A binder for this site on a 2'-5' RNA ligase family protein from Bacteroidota faces a mixed chemical problem. Aromatic and aliphatic side chains, which offer surface to bury, lie among arginines, lysines and a few acidic residues, which need either water or polar partners. The binder has to cover the former without stranding the latter.

Target sequence: MTVKKYFLAIVIPPPLFEKVEAVKQKLFEQNSLKGALRSPAHITLHRPFEWKEEKENELIETLSAFNFTPTFNVELNNFSFFEPRVIYVDVVPNNDLLNLYNALKLHAKKELKLFNEVNDMRGYHPHVTVAFRDLKKPMFYELKTCFENEKLTGIFAINNFSLLKLEKKWEVLKTFSFNNL

The starting design was a helical minibinder of 64 residues: MEEEVEKFFEDIFTPEGEKKFYELAPEPEEREVINKMLNAYYLGPFTEEIDKEFEELIEKIKKR

The two are predicted to dock like this:
Amino acid sequence: MTVKKYFLAIVIPPPLFEKVEAVKQKLFEQNSLKGALRSPAHITLHRPFEWKEEKENELIETLSAFNFTPTFNVELNNFSFFEPRVIYVDVVPNNDLLNLYNALKLHAKKELKLFNEVNDMRGYHPHVTVAFRDLKKPMFYELKTCFENEKLTGIFAINNFSLLKLEKKWEVLKTFSFNNL
Amino acid sequence: MEEEVEKFFEDIFTPEGEKKFYELAPEPEEREVINKMLNAYYLGPFTEEIDKEFEELIEKIKKR
């Protein structure tokens, strides 16, 4: 009878993974920011949700049945900001990524009764967080001036998504490849 | 209560902190502010307006 936390994400693959992790580590060493260190570098597809751990196999089986047709590329494009609290690596607008997000949202709602959005017309803005939760407003604005012209770019192919589970920190439990047949 | 609320502001992204916030803010409209803030952090976009709404909720809780 144990309820655990999970979320769905694209985990950033090497070599971009190490580049993003290095930014998070530098922020920890220089600014004492550790909020983003509790997860591997990722783009969120489905916000954290609760699930009974005894039914974890049902969760995995249902997610394994998800189908998505195109393999597509995602491009990271330098740092951007959700004022006044979040610093992230921006994702170039991508219709395939938006389609994946929407398809997975519908699959989770229909098959798992999970809701990935409140009634809010702002929509989905994919990003790779490097500083949040323990980032206070004065430090946010100091760091913004440092990051506005910093570069971090790269392109990677997407043919999968991952289920992460919260233990001491967020750990990849299972990675699901798209069914392309 | 005030220091407890300020402590949970930073911790809302933990299971314990999130649960505590929902206990401190039992009204449906208050819970909607919490949900909107969390969705904005995870899925984007997070905005100054959302930040202000959340700060106002914290101040309301501190006054209880």
């Amino acid at each position: 009878m144990t309820v655990k936390k999970y979320f769905l994400a694209i985990v950033i693959p090497p070599p971009l993974f190490e580049k993003v992790e290095a930014v998070k580590q530098k922020l920890f060493e220089q600014n004492s920011l550790k909020g983003a260190l509790r997860s591997p570098a990722h783009i969120t597809l489905h916000r954290p949700f609760e699930w009974k751990e005894e039914k974890e196999n049902e969760l995995i089986e249902t997610l394994s049945a998800f189908n998505f047709t195109p393999t597509f590329n995602v491009e990271l494009n330098n740092f951007s900001f959700f004022e006044p609290r979040v610093i992230y690596v921006d994702v170039v607008p991508n219709n395939d990524l938006l389609n994946l997000y929407n398809a997975l949202k519908l699959h989770a709602k229909k098959e798992l009764k999970l809701f990935n959005e409140v009634n809010d017309m702002r929509g989905y803005h994919p990003h790779v967080t490097v500083a949040f939760r323990d980032l206070k407003k004065p430090m946010f604005y100091e760091l913004k001036t440092c990051f506005e012209n910093e570069k971090l770019t790269g392109i990677f192919a997407i043919n999968n998504f991952s289920l992460l589970k919260l233990e001491k920190k967020w750990e990849v439990l299972k990675t699901f490849s798209f069914n392309n047949l | 209560m005030e220091e407890e609320v300020e402590k949970f502001f930073e911790d809302i992204f933990t299971p314990e902190g999130e649960k505590k916030f929902y206990e401190l803010a039992p009204e449906p409209e208050e819970r909607e502010v919490i949900n909107k803030m969390l969705n904005a952090y995870y899925l984007g976009p997070f905005t100054e307006e959302i930040d202000k709404e959340f700060e106002e909720l914290i101040e309301k809780i501190k006054k209880r």

All structures were computer models, and effects on binding were predicted from them rather than measured. Each candidate was made from the best design so far, called the baseline, and compared with it.

## Candidate 1: P45S and E55M

The binder's loop residue P45 rested against target F82 and R122, while E55 in helix 4 formed salt bridges with target R85 and K137. With P45S and E55M, the candidate came out behind in the prediction and was set aside. Serine lay against target D120 instead, and methionine only grazed R85. Lost packing or lost charge pairing could have been responsible.

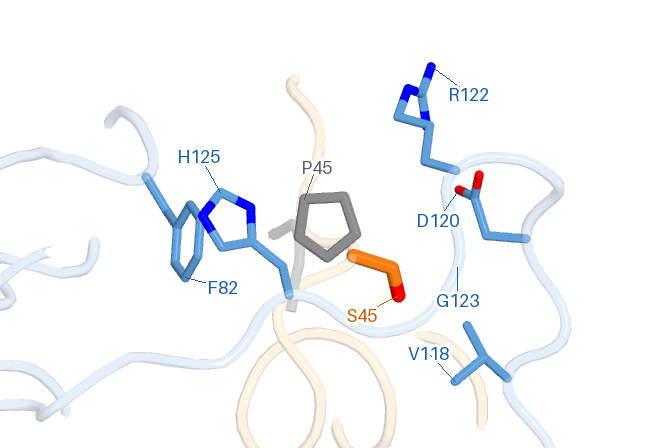
P45S is shown near target F82, D120 and R122, with the old side chain gray, the new one orange and target residues blue. In every panel, a dashed line is a polar contact in that particular model; the text counts only contacts that most of the models share.

## Candidate 2: P45T and F46Q

P45T and F46Q altered neighboring loop residues that both lay against target F82, with P45 also meeting R122 and F46 meeting R85. Predicted binding was greatly reduced, and the baseline stood. The binder could not be placed reliably, so its new contacts were unknown. Replacing two nonpolar rings with polar groups may have left F82 poorly covered.

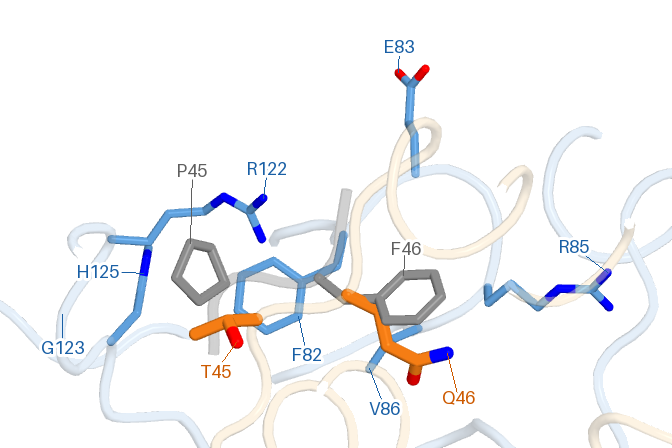
P45T and F46Q are laid onto the earlier design's pose, beside target F82, R85 and R122.

## Candidate 3: T14D and F46Y

T14D charged a loop position that had only brushed target R133, and F46Y added a hydroxyl to the ring lying against target F82 and R85. This candidate was predicted to bind more tightly and became the baseline. D14 formed a salt bridge with R133, Y46 kept the ring's contacts, and binder F13 and P15 gained backbone hydrogen bonds to target R133 and K5, respectively. The new charge pair was a plausible cause, although neither substitution was tested alone.

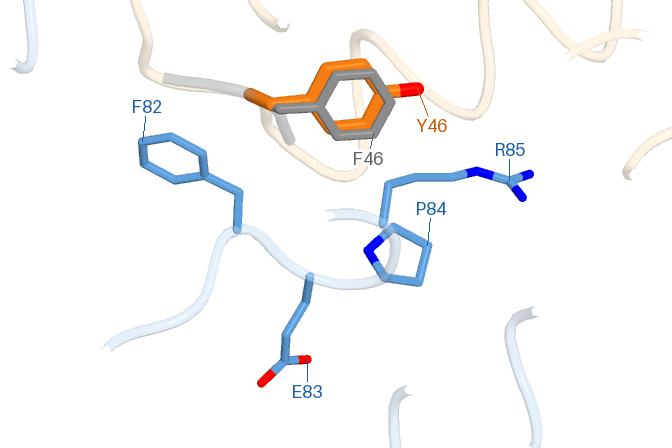
F46Y is shown with target F82, E83, P84 and R85.

## Candidate 4: D14E and Y42F

D14E lengthened the acid paired with target R133, while Y42F removed the hydroxyl from a helix 3 ring that leaned on target R47 and P48. Predicted binding was essentially unchanged, and neither substitution was kept. Both new residues retained those partners, suggesting that the charge and the ring mattered more than the acid's length or the hydroxyl.

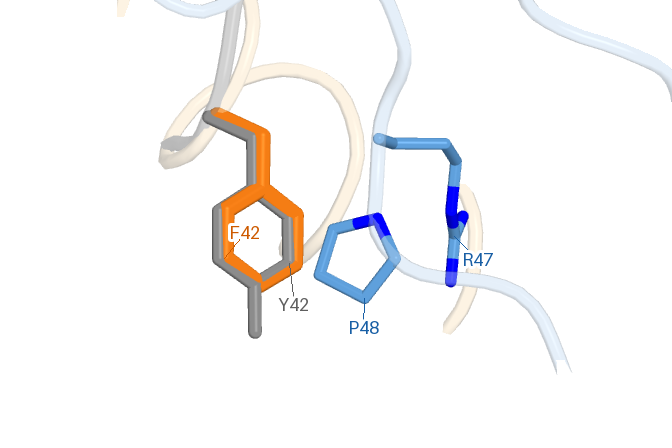
Y42F appears beside target R47 and P48.

## Candidate 5: L38H and N39D

L38H and N39D changed helix 3 residues that made only glancing contact in this baseline, both with target R47 and N39 also with E117 and V118. The prediction put the candidate about level, so the baseline remained. D39 formed a salt bridge with R47, but H38 found no lasting partner, and binder Y42 lost its packing against R47. Gains and losses may have canceled.

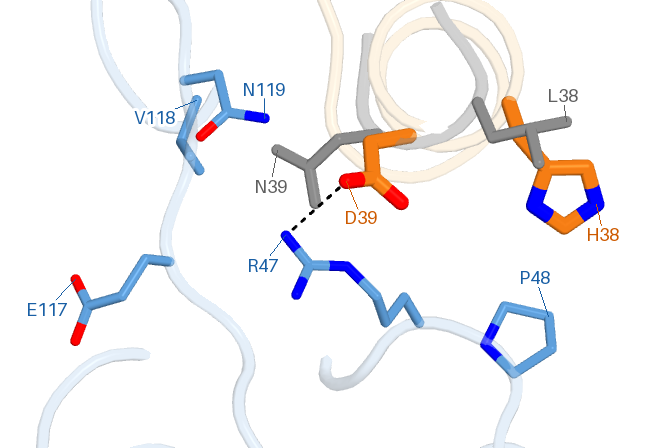
N39D and L38H are shown near target R47, E117 and V118.

## Candidate 6: A40G

A40G removed a methyl group from helix 3, where alanine had no consistent contact with the target. The substitution was expected to help and was carried forward. Glycine itself only skimmed target F82. Elsewhere, binder D14 gained a salt bridge with target R38, and binder P15 and K36 settled against target K5 and N119, although the backbone hydrogen bonds gained in candidate 3 disappeared. Glycine usually destabilizes a helix, but here it may have allowed a useful adjustment in fit.

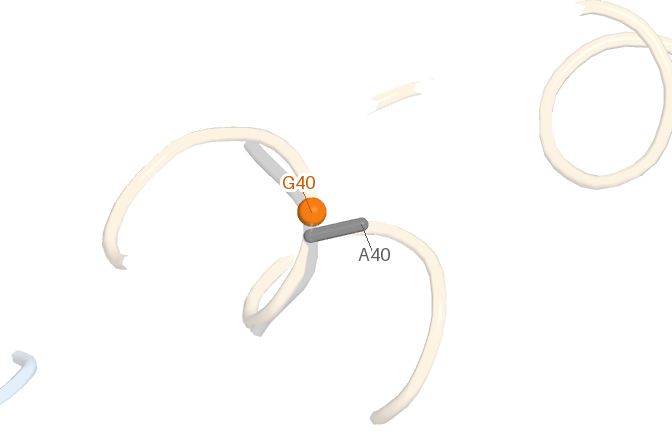
A40G is shown with no target residue close enough to be drawn.

## Candidate 7: L43P and E55D

In helix 3, L43 nestled against target N116, V118 and Y124, and its backbone hydrogen-bonded to that of target H125. L43P was combined with E55D, which shortened the acid bridging target R85 and K137. The candidate was predicted to bind far more weakly and was dropped. No dependable model of the complex emerged. Proline lacks an amide hydrogen and distorts helices, making it the likelier cause, though its effect was not isolated.

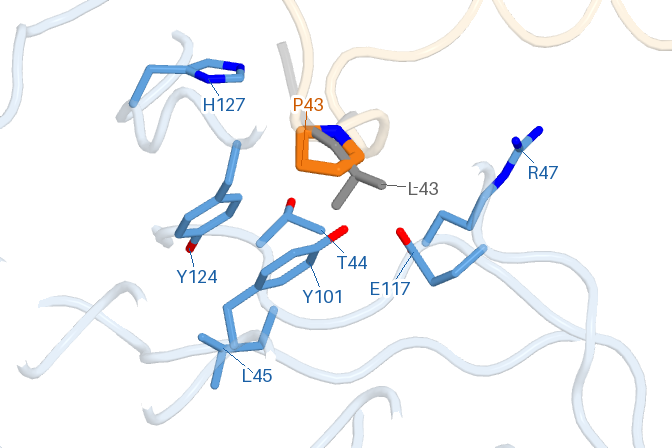
L43P is shown among target residues including Y101, Y124 and H127.

## Candidate 8: E55Q

E55Q preserved the shape of the helix 4 glutamate but removed the charge that paired with target R85 and K137. It made no appreciable difference to predicted binding and was not adopted. Glutamine lost both salt bridges and only brushed K137. Those bridges thus seemed dispensable, perhaps because binder D51 could pair with the same residues. In hindsight, this cast suspicion on P45S in candidate 1, although methionine need not behave like glutamine.

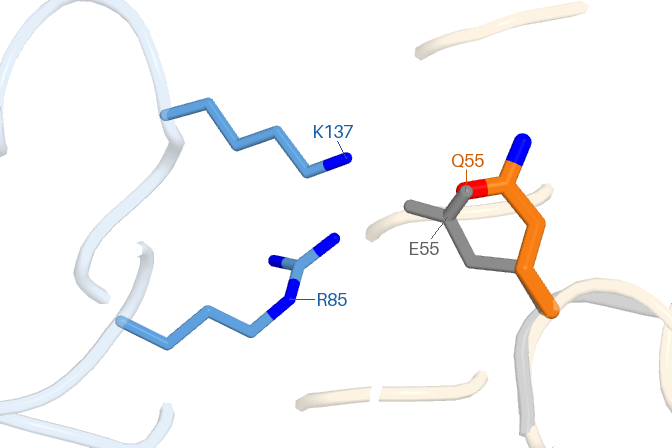
E55Q appears with target R85 and K137.

## Candidate 9: E32Q and I50M

E32Q in helix 3 and I50M in helix 4 replaced residues that scarcely reached target N119 and D120, respectively. The candidate was predicted to bind about as well as the baseline, which was retained. Q32 made a hydrogen bond to D120, while M50 had no persistent contact. A peripheral hydrogen bond may have offered little over bonding to water.

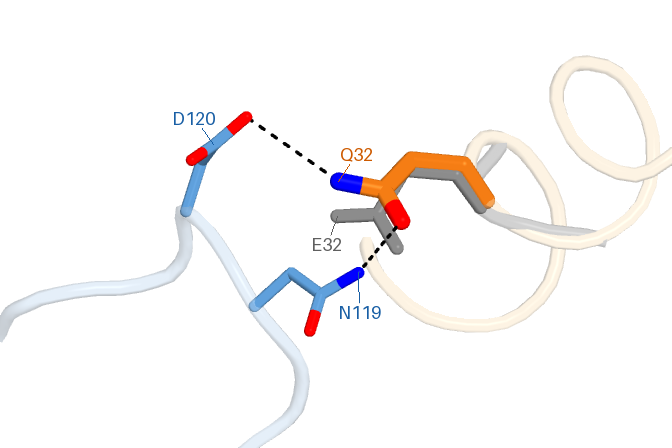
E32Q is shown beside target N119 and D120.

## Candidate 10: F9L and F13A

F9L and F13A removed two rings from helix 1, where F9 had lain against target R85 and F13 against target F132 and R133. The pair came out far behind in the prediction and was discarded. L9 made no stable contact, A13 met target R38 instead, and binder E6 lost its salt bridge with R85. One or both rings probably held this helix in position, since aromatic faces suit both phenylalanine and the flat end of arginine.

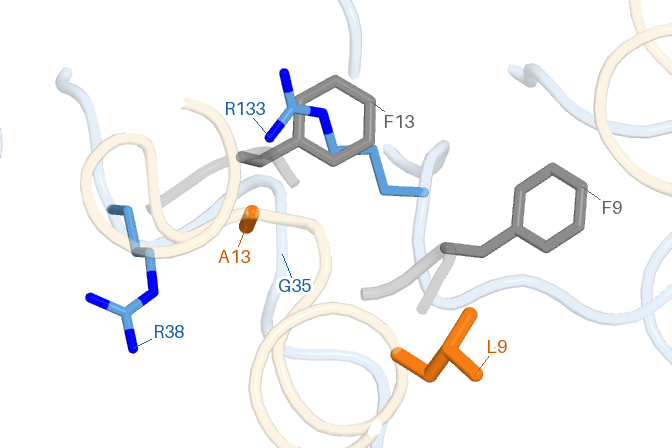
F13A and F9L are shown near target G35, R38 and R133, with the old binder laid onto the new pose.

## Candidate 11: D14S and P45N

D14S removed the loop charge paired with target R38 and R133, and P45N replaced the proline resting on target F82 and R122. Together they were expected to hurt badly, and the baseline stayed. Serine lost both salt bridges, and neighboring P15 came away from target K5 and L166. Asparagine left F82 but hydrogen-bonded to target H125 and the backbone of R122 and G123. The new bonds apparently could not repay the lost charge pairing and packing.

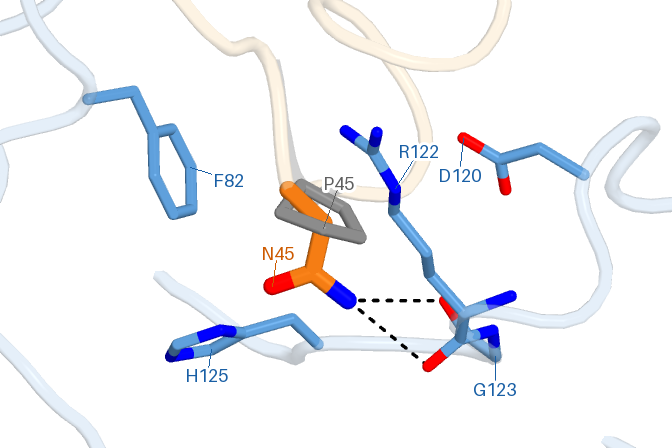
P45N appears near target F82, R122, G123 and H125.

## Candidate 12: Y41M

Y41M replaced a helix 3 tyrosine that contacted target R85, V86 and F132 and made a backbone hydrogen bond to target H127. Predicted binding was reduced, so tyrosine stayed. Methionine reached the same side chains, but the hydrogen bond was absent. Its flexible chain may have supported the local backbone geometry less well.

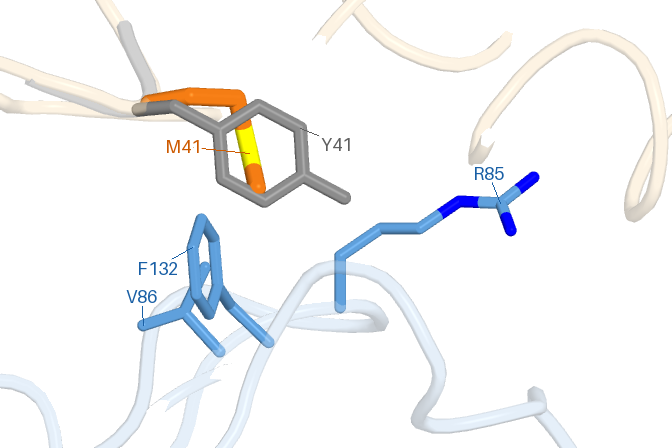
Y41M is shown against target R85, V86 and F132.

## Candidate 13: N39R and E55W

In this baseline, N39 hydrogen-bonded to target R47 and the backbone of E117, while E55 still bridged target R85 and K137. N39R and E55W enlarged both residues. The candidate was predicted to bind worse and was not kept. R39 gained a salt bridge with E117 and hydrogen bonds to target Y101 and the G123 backbone, while W55 lay against R85. These contacts did not explain the result, though the added bulk may have disturbed the fit, as binder L43 and Y46 lost contact with target V118 and P84.

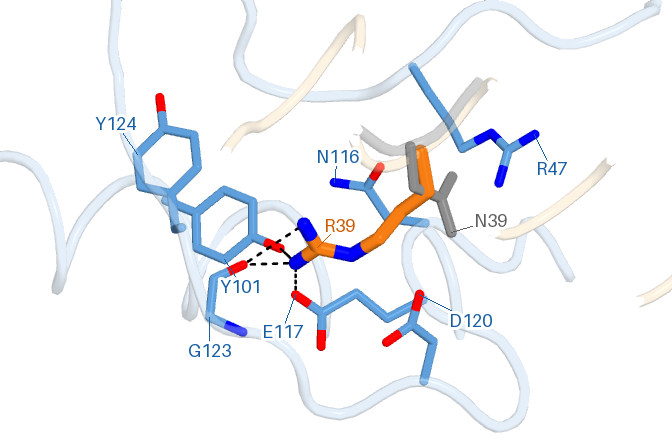
N39R is shown with target R47, Y101, E117 and G123.

## Candidate 14: N39Q

N39Q added a methylene to the helix 3 amide that bonded to target R47 and the E117 backbone. Predicted binding stayed about the same, and the baseline kept asparagine. Glutamine preserved the bond to R47, lay against target E117 and V118, and bonded to the V118 backbone instead. It seemed to trade one polar contact for an equivalent one.

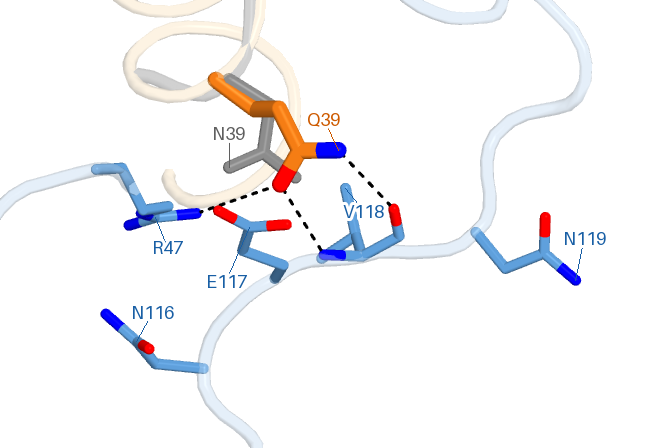
N39Q appears beside target R47, E117 and V118.

## Candidate 15: Y41I and P45G

Y41I put a branched aliphatic residue where tyrosine had contacted target R85, V86 and F132 and made a backbone hydrogen bond to H127. P45G removed the loop ring lying on target F82 and R122. The candidate came out ahead in the prediction and became the baseline. Isoleucine packed only against F132 but, unlike methionine, kept the bond to H127. Glycine lightly touched target F82 and H125, while binder F9 and E10 gained packing against target R133, and D51 against R85. A smaller side chain and a freer loop may have let the helices seat better, but the two contributions could not be separated.

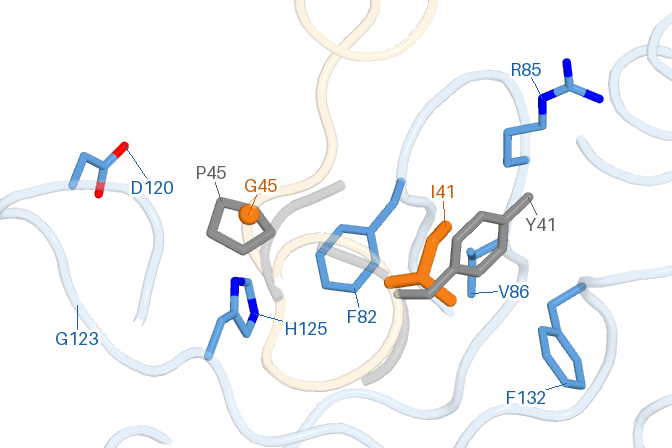
Y41I and P45G are shown with target F82, R85, V86, H125 and F132.

## What the predictions favored

The best design carried T14D, A40G, Y41I, P45G and F46Y. Its interface was modeled with confidence, and it was predicted to bind far better than the starting design.

Final sequence: MEEEVEKFFEDIFDPEGEKKFYELAPEPEEREVINKMLNGIYLGGYTEEIDKEFEELIEKIKKR

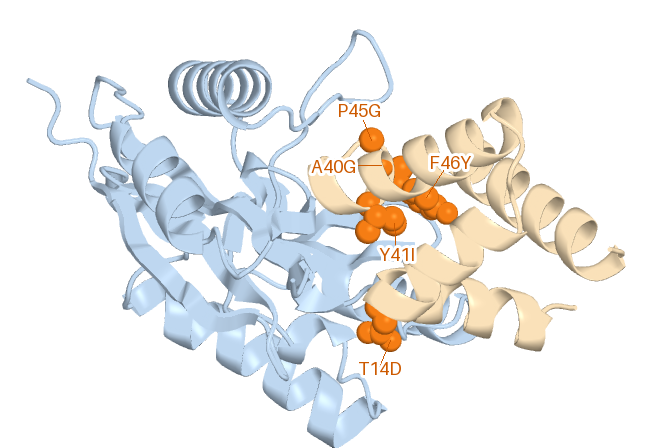
The whole final complex is shown with the target pale blue, the binder pale orange and the side chains that differ from the start as orange spheres.

The predictions favored aromatic binder residues at 9 and 13, against target R85, F132 and R133, and an acid at 14, facing target R38 and R133. In helix 3, they favored hydrophobic I41 and L43, with backbone hydrogen bonds to target H127 and H125. Either phenylalanine or tyrosine served at 42, against target R47 and P48, and a ring at 46 covered target F82 and R85. Glycine was favored at 40, and at 45 when accompanied by I41. Binder E6, E18 and D51 supplied further salt bridges but were never varied, whereas the charge at 55 appeared optional.

The predictions disfavored removing both helix 1 rings and placing methionine at 41. They also went against serine at 14, proline at 43, small polar residues at 45, glutamine at 46 and bulky residues at 39 and 55, although each of these was seen only alongside another substitution. Extra polar contacts did not reliably improve predicted binding, especially when existing packing was lost.